The target is gem-associated protein 6 isoform X2, from Neognathae.

Target sequence: MNDWQRKSPLDWETYVNKMVKVAAIEKHEYEGWVLTVDPVSASIVLATFLENEKVSISVVLGHAVQEVEILKEGDDEMKQRLSCIFAPEESKAYSPEELEKRKNNLKTWLETNHIPVTEQEREL

Starting minibinder sequence: SEEEKESLFFYFFYRAREKAELLDLEEFEKRGIKIRFEPGGVIRFEISNPKSNRYVLRQILKLFLQ

Predicted starting complex, target first:
């Protein structure tokens, strides 16, 4: 468990609606506006606004987070943009049949896109 | 080799897959949403028009607001 994962949900909430730079493992860095932090895994959900109204949503897994640096705070306009992404959702439970269908679709998708070991890492 | 390699990429991959089981992948493909596994334990979703794809955005966020 790393230092980021040891923080509390209250600490994680202080990052929401702020532009951050996340230092991930293996010297990778990611920037974006924090939409939320998953209280179970400490994974960070970032939004990056691109040209032509495109949005990139990046999830940095909590295990991979090494450091989070706050670059700037969101003003009221930015908070409103981020809340437009968080439109209220319906509270509906999925039926057992719908859950099974979604599991099968995911399984098929993974088989089609065979998940790579992105680096050639092996324990020697 | 052990059942699980101690590779950080295997751990991150399996973790992301478990959360992705609830995604509506048929709708994602219909809307042309690209899902990528990036280095350093990152999953990226590219969404062309967030207002038109609010269903997709809610599905992604639902996985990570729990």
């Amino acid at each position: 468990m790393n230092d980021w994962q040891r923080k509390s949900p209250l600490d994680w909430e202080t990052y929401v609606n702020k532009m951050v730079k996340v230092a991930a493992i293996e010297k990778h860095e990611y920037e974006g506006w924090v939409l939320t932090v998953d209280p179970v895994s400490a994974s960070i959900v970032l939004a990056t606004f691109l040209e032509n109204e495109k949005v990139s949503i990046s999830v940095v897994l909590g295990h991979a987070v090494q450091e989070v640096e706050i670059l700037k705070e969101g003003d009221d306009e930015m908070k409103q943009r981020l809340s437009c992404i968080f439109a209220p959702e319906e509270s509906k439970a999925y039926s057992p049949e719908e859950l099974e269908k979604r599991k099968n679709n995911l399984k098929t998708w993974l088989e089609t896109n065979h998940i790579p070991v992105t680096e050639q890492e092996r324990e020697l | 080799s052990e059942e699980e390699k101690e590779s950080l990429f295997f751990y991150f991959f399996y973790r992301a897959r478990e959360k992705a089981e609830l995604l509506d992948l048929e709708e994602f493909e219909k809307r042309g949403i690209k899902i990528r596994f990036e280095p350093g334990g990152v999953i990226r979703f590219e969404i062309s028009n967030p207002k038109s794809n609010r269903y997709v955005l809610r599905q992604i966020l639902k996985l990570f607001l729990q």

All structures and binding outcomes described here were computed, and none was measured in an experiment.

## Mutant 1: positions 14 and 22

Changing Tyr14 to Asn and Leu22 to Glu, both in the binder's first helix, increased predicted affinity, and this mutant became the running best. Position 14 had no stable target contact before or after, while position 22 went from grazing target Leu99 and Arg102 to grazing His114. The binder shifted, bringing its Phe28 against target Trp109 and Ile115, and its Arg31 against the same tryptophan. Covering these hydrophobic side chains may explain the gain, though neither substitution can be credited alone.

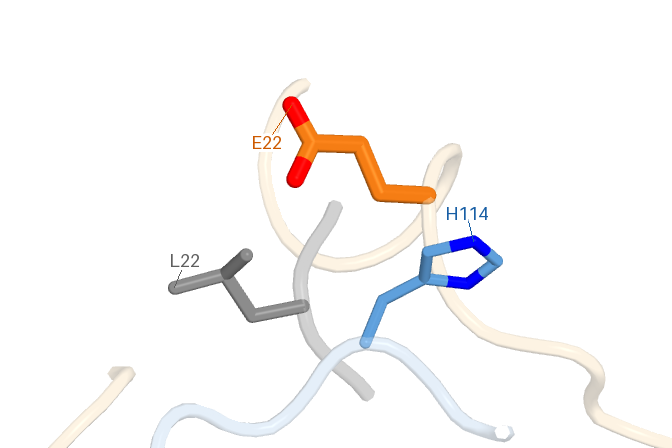
Leu22 to Glu near target His114, with the old binder laid onto the new pose, the old side chain gray, the new one orange and the target blue. Only one of the repeated predictions is pictured each time, with dashes for its possible hydrogen bonds; the description keeps to bonds found in a majority of the models.

## Mutant 2: positions 42 and 58

Val42 to Leu in the binder's second strand and Arg58 to Ile in its third helix left predicted affinity about the same, so neither was kept. The longer leucine retained target Tyr30 and Val60 and also reached Ser58. Ile58 gave up the arginine's faint contacts with target Phe86 and Pro88, and binder Leu61 lost Phe86 too. Small gains and losses may have cancelled.

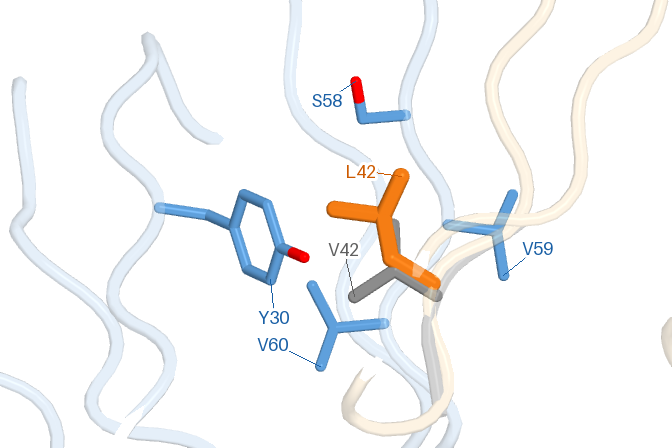
Val42 to Leu beside target Tyr30, Ser58, Val59 and Val60.

## Mutant 3: positions 27 and 46

With Glu27 to Phe in the second helix and Glu46 to Lys in the second strand, the binder scored far below the running best. Position 27 lost its marginal contact with target Trp109 and Asn113, while position 46 still only brushed target Val55 and Ser56. The binder moved, separating its Phe28 from target Ile115 and its Arg31 from target Trp109. That lost packing is a plausible cause, and either substitution could have triggered it.

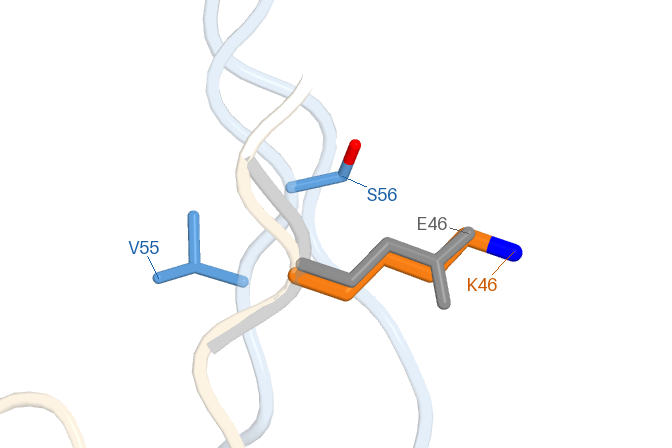
Glu46 to Lys near target Val55 and Ser56.

## Mutant 4: positions 27 and 45

Glu27 to Gly, paired with Phe45 to Ala in the binder's second strand, was predicted to weaken binding. Ala45 kept the backbone hydrogen bond to target Ile57 but lost the ring's packing against that residue: strands can stay paired while their side chains lose contact. Gly27 remained just within reach of target Trp109, although flexible glycine may also have destabilized the second helix.

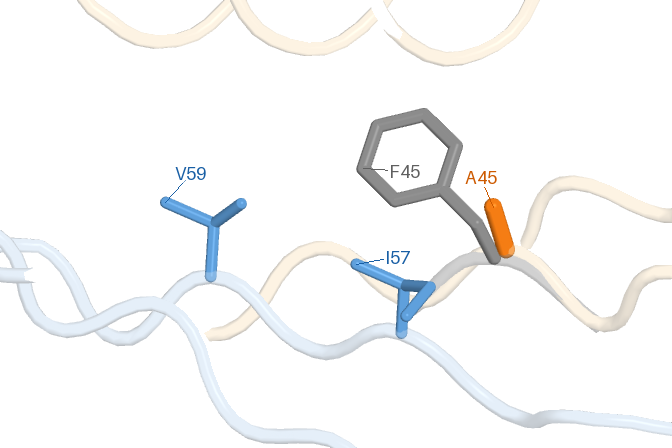
Phe45 to Ala beside target Ile57 and Val59.

## Mutant 5: positions 23 and 48

The predicted effect of two binder loop substitutions, Leu23 to Val and Ser48 to Asp, was negative. Asp48 formed a salt bridge with target Lys54, but the shorter Val23 no longer reached target Ile115. The pose also changed, taking binder Phe28 off target Trp109 and Ile115, and binder Arg31 off the tryptophan. A new charge pair apparently could not repay the loss of this hydrophobic patch.

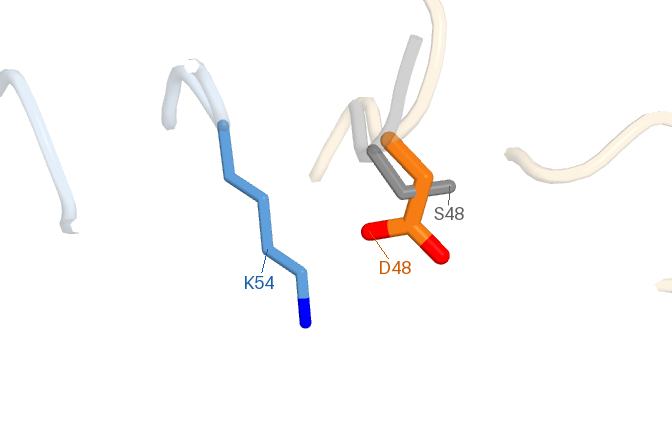
Ser48 to Asp next to target Lys54.

## Mutant 6: positions 58 and 60

Predicted affinity decreased with Arg58 to Ser and Ile60 to Val, both in the binder's third helix. Ser58 still skimmed target Phe86 but not Pro88, and Val60 lost a faint contact with target Ile115. Binder Leu57 also left target Phe86, while new contacts formed with target Ser58, Val59 and Cys84. Shortening both side chains may have loosened the helix's fit, but these mixed changes give no clear explanation.

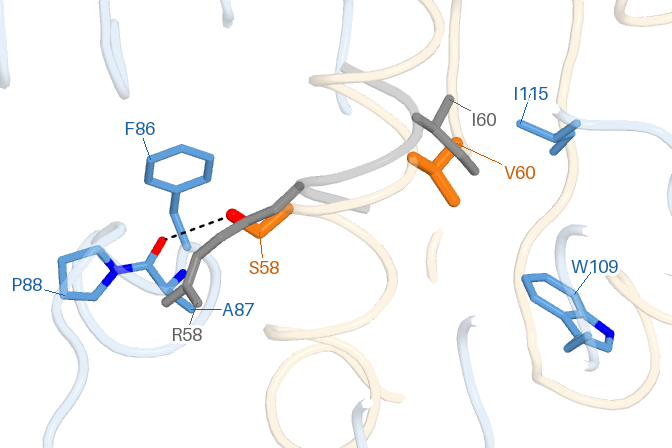
Arg58 to Ser and Ile60 to Val, with target Phe86, Pro88, Trp109 and Ile115.

## Mutant 7: position 9

Phe9 to Ala, a lone substitution in the binder's first helix, was predicted to strengthen binding, and this design replaced mutant 1 as the running best. Alanine kept contact with target His63 and Ala64 but gave up Ile25. Binder Phe10 now lay against target Ile25 and Glu26, and binder Lys5 reached target Asn2. Removing the ring may have let neighboring residues settle onto the target.

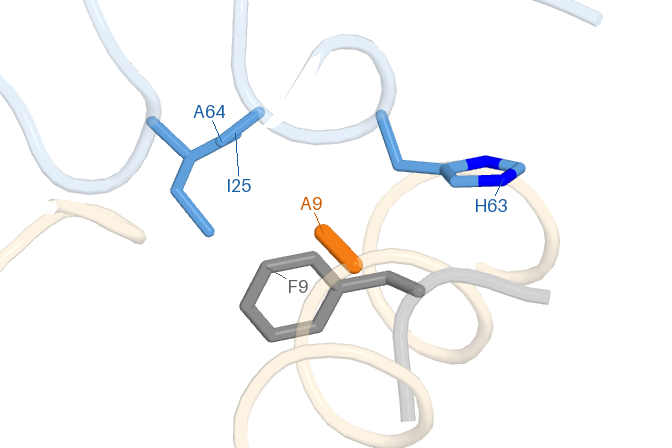
Phe9 to Ala beside target Ile25, His63 and Ala64.

## Mutant 8: positions 39 and 61

Pro39 to Lys in a binder loop and Leu61 to Phe in the third helix had a strongly negative predicted effect. Lys39 preserved the contact with target His28 and the backbone hydrogen bond to target Tyr30. Phe61 kept target Phe86, lost Leu124 and reached Leu35, Val45 and Ile85. However, the binder shifted, and its Lys5 and Leu8 left target Asn2 and His63, respectively. The bulky ring may have displaced the binder, or losing proline may have slackened the loop.

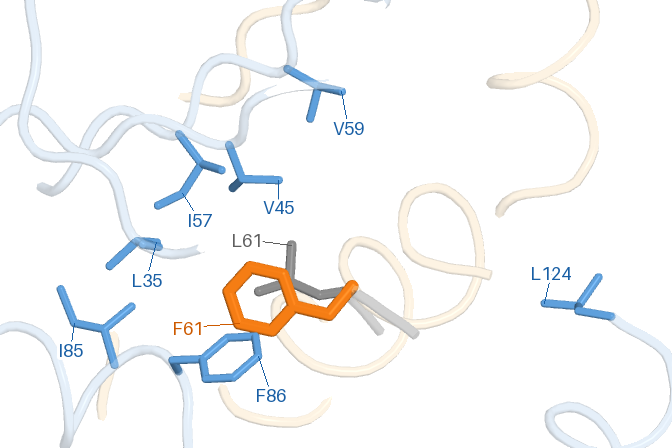
Binder Leu61 to Phe among target Leu35, Val45, Ile85, Phe86 and Leu124.

## Mutant 9: positions 41 and 63

A binder carrying Gly41 to Ala in the loop before the second strand and Leu63 to Phe in the third helix scored above the running best and took its place. Ala41 retained the backbone hydrogen bond to target Leu61 and added packing against it. Where the leucine had only grazed target Ile115, Phe63 rested on both Ile115 and Pro116. Other contacts came and went, but extra nonpolar contact at one or both substituted sites is a reasonable explanation.

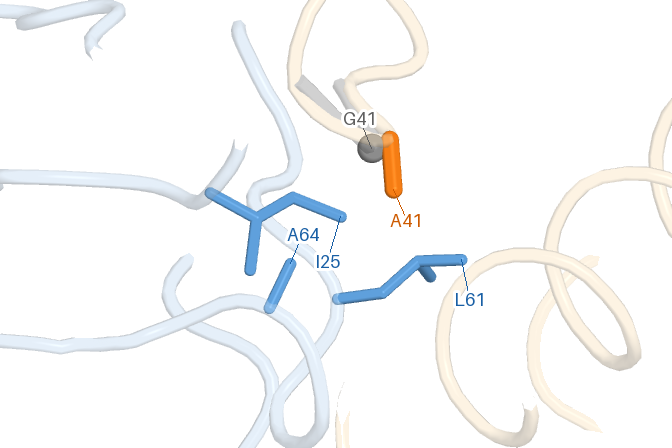
Gly41 to Ala near target Ile25, Leu61 and Ala64.

## Mutant 10: positions 40 and 43

Gly40 to Tyr in that same binder loop, with Ile43 to Thr in the second strand, sharply decreased predicted affinity. Tyr40 made fuller contact with target Ile25, Glu26 and His28 and hydrogen-bonded to Glu26, while Thr43 kept the backbone pairing with target Val59. Yet binder Phe10 lost target Ile25, and binder Val42 lost target Val60. Tyrosine may have crowded out its neighbors or strained the turn, and polar threonine may have suited the strand less well.

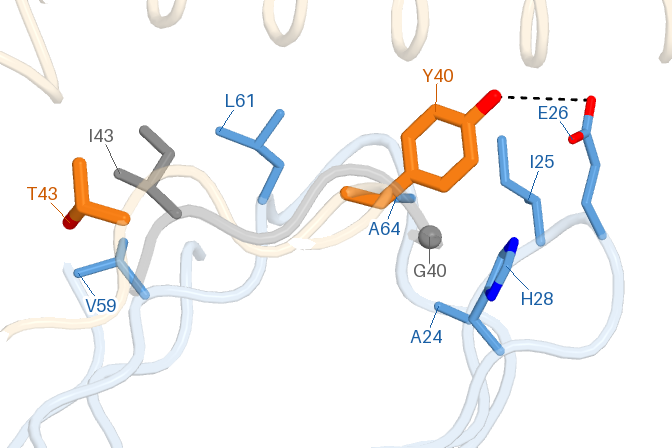
Gly40 to Tyr and Ile43 to Thr, with target Ile25, Glu26, His28 and Val59.

## Mutant 11: positions 5 and 62

The predicted effect of Lys5 to Gln in the binder's first helix and Lys62 to Arg in its third was neutral, leaving mutant 9 as the running best. Gln5 removed a positive charge near target Arg6 and hydrogen-bonded to target His63 and the Asn2 backbone. Arg62 preserved a salt bridge with target Glu121 and added a hydrogen bond to the backbone of target Arg122. Such bonds compete with water, which may be why they brought no clear benefit.

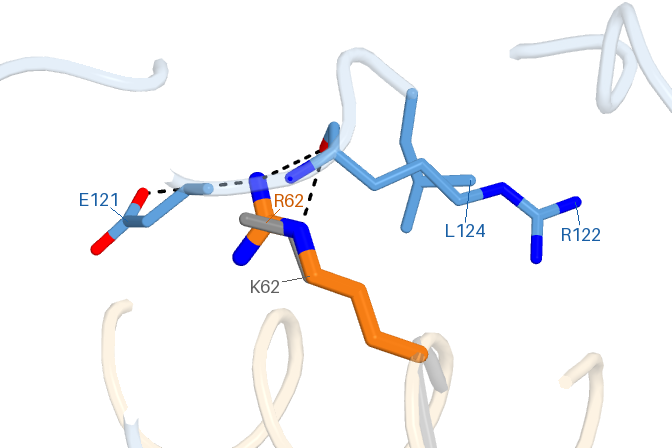
Lys62 to Arg beside target Glu121, Arg122 and Leu124.

## Mutant 12: positions 9 and 41

Changing binder Ala9 to Leu and reverting Ala41 to Gly made little difference to predicted affinity, and both alanines stayed. Leu9 added contacts with target Ile25 and Leu61, while Gly41 kept only its backbone bond to the latter. Binder Glu6 and Phe10 lost target Ile25, and binder Lys5 lost target Asn2. As with the original phenylalanine, a larger residue at position 9 seemed to gain contacts at its neighbors' expense.

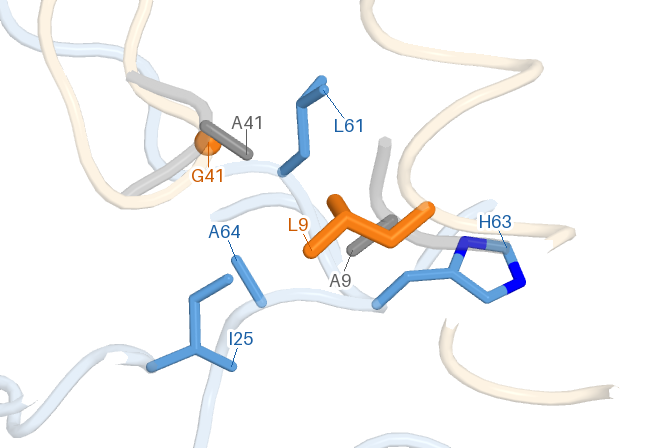
Ala9 to Leu and Ala41 to Gly, with target Ile25, Leu61, His63 and Ala64.

## Mutant 13: position 48

With Ser48 to Lys alone, the binder scored about level with the running best, which stayed in place. Both side chains merely skirted target Glu53 and Lys54. This loop position probably lay too far toward the edge of the interface for the added positive charge to matter.

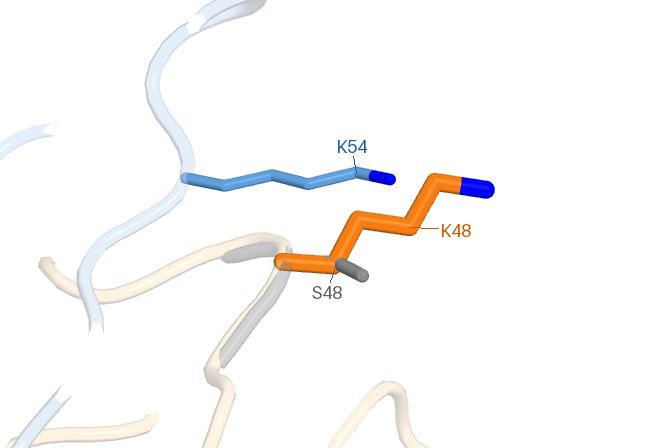
Ser48 to Lys near target Lys54.

## Mutant 14: position 5

On its own, binder Lys5 to Gln left predicted affinity essentially unchanged and was not adopted. Glutamine again removed the like-charge approach to target Arg6, touched target Met1 and hydrogen-bonded to the Asn2 backbone. Chain ends are often mobile, so tidier contacts with the target's amino terminus may be worth little.

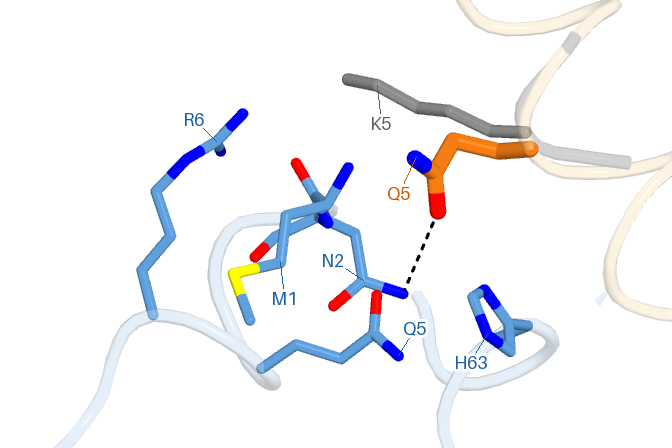
Lys5 to Gln near target Met1, Asn2, Arg6 and His63.

## Mutant 15: position 31

Arg31 to Asp, in the binder's second helix, was predicted to weaken binding greatly. Arginine had lain against target Trp109, whose aromatic face suits a long, positively charged side chain. The short, negative aspartate lost that contact and only grazed target Arg102. Binder Leu23 also left target His114 and Ile115, and binder Phe28 left target Asn113, suggesting that the arginine helped seat this whole region.

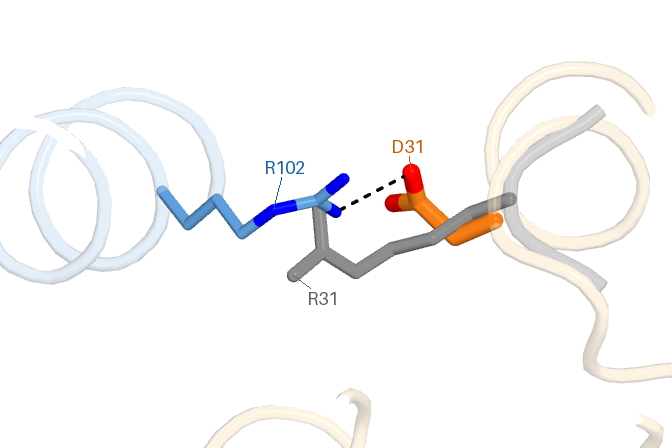
Arg31 to Asp near target Arg102, with the old binder laid onto the new pose.

## Mutant 16: positions 13 and 63

Phe13 to Tyr in the binder's first helix and Phe63 to Met in its third had no appreciable predicted effect, and neither was carried forward. Tyr13 met target Leu61 as phenylalanine had, and Met63 still covered target Ile115 and Pro116. Position 63 therefore seemed to accept a large nonpolar side chain without requiring a ring.

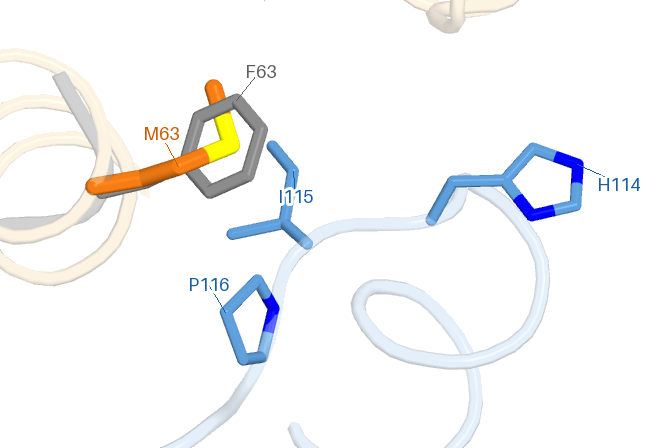
Phe63 to Met beside target His114, Ile115 and Pro116.

## Mutant 17: positions 5 and 13

Predicted affinity held steady with Lys5 to Glu and Phe13 to Met in the binder's first helix, so mutant 9 remained the running best. Glu5 hydrogen-bonded to target His63 and the Met1 backbone, and Met13 maintained contact with target Leu61. Elsewhere, binder Glu6 came near the like-charged target Glu26, and binder Arg54 lost a hydrogen bond to the backbone of target Ala87. Both positions appeared tolerant, although opposing effects could have balanced.

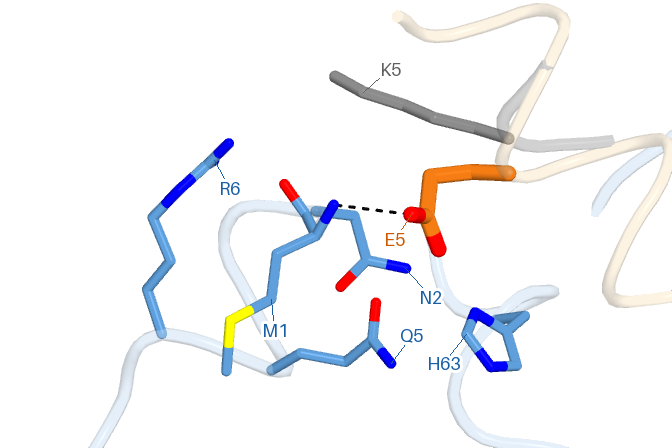
Lys5 to Glu near target Met1, Asn2, Arg6 and His63.

## Mutant 18: positions 5 and 55

Combining Lys5 to Gln with Tyr55 to Arg in the binder's third helix increased predicted affinity, and both were kept. Gln5 repeated its contacts from mutant 14, where it had been neutral, which points to Arg55 as the source of the gain. The arginine's own contacts do not explain it: it kept target Leu106 but lost Lys103 and Leu110. The helix may instead have seated better, since binder Val56, Leu57 and Leu61 gained contact with target Trp109, Phe86 and Val45, respectively, despite some losses at binder Leu23 and Arg54.

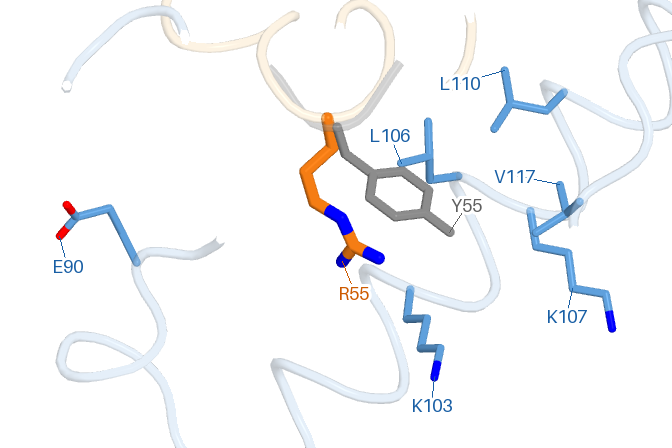
Tyr55 to Arg among target Glu90, Lys103, Leu106 and Leu110.

## What the predictions favor

Mutant 18 was the best design overall and scored far above the starting binder. It carried Lys5 to Gln, Phe9 to Ala, Tyr14 to Asn, Leu22 to Glu, Gly41 to Ala, Tyr55 to Arg and Leu63 to Phe, and its interface was predicted with confidence.

Final sequence: SEEEQESLAFYFFNRAREKAEELDLEEFEKRGIKIRFEPGAVIRFEISNPKSNRRVLRQILKFFLQ

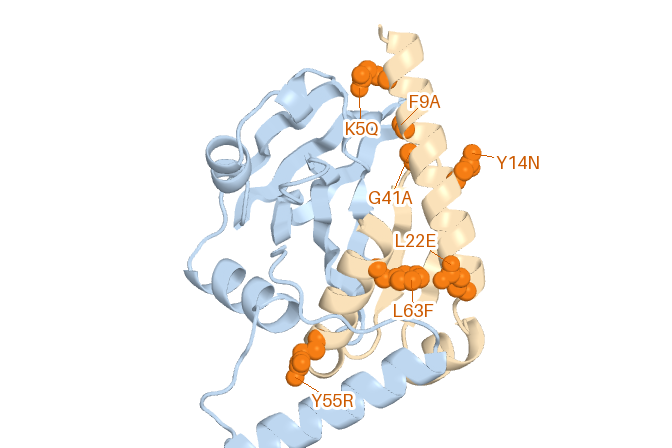
The whole final complex, with the target pale blue, the binder pale orange and the side chains that differ from the start as orange spheres.

The predictions favor a binder that pairs a strand with the target and surrounds it with hydrophobic packing. The backbones of binder Ala41, Ile43, Phe45 and Ile47 bonded to target Leu61, Val59, Ile57 and Val55, and a large nonpolar side chain at binder position 45 appeared to reinforce that pairing.

They also favor covering target Trp109 and Ile115, using hydrophobic residues at binder positions 23 and 28, phenylalanine or methionine at 63, and arginine at 31. In the third helix, arginine was preferred to tyrosine at 55, with aliphatic residues at 56, 57 and 61 facing target Trp109, Phe86 and Val45. In the first helix, alanine was preferred to phenylalanine at 9, while positions 5 and 13 accepted several side chains.

The clearest thing to avoid is aspartate at binder position 31. Bulky rings at 40 or 61, shorter side chains at 23, 45 or 60, and replacement of binder Glu27 or Pro39 are also suspect, although each was tried only alongside another substitution. Throughout, the predictions favored preserving the hydrophobic fit over adding hydrogen bonds or salt bridges at its edge.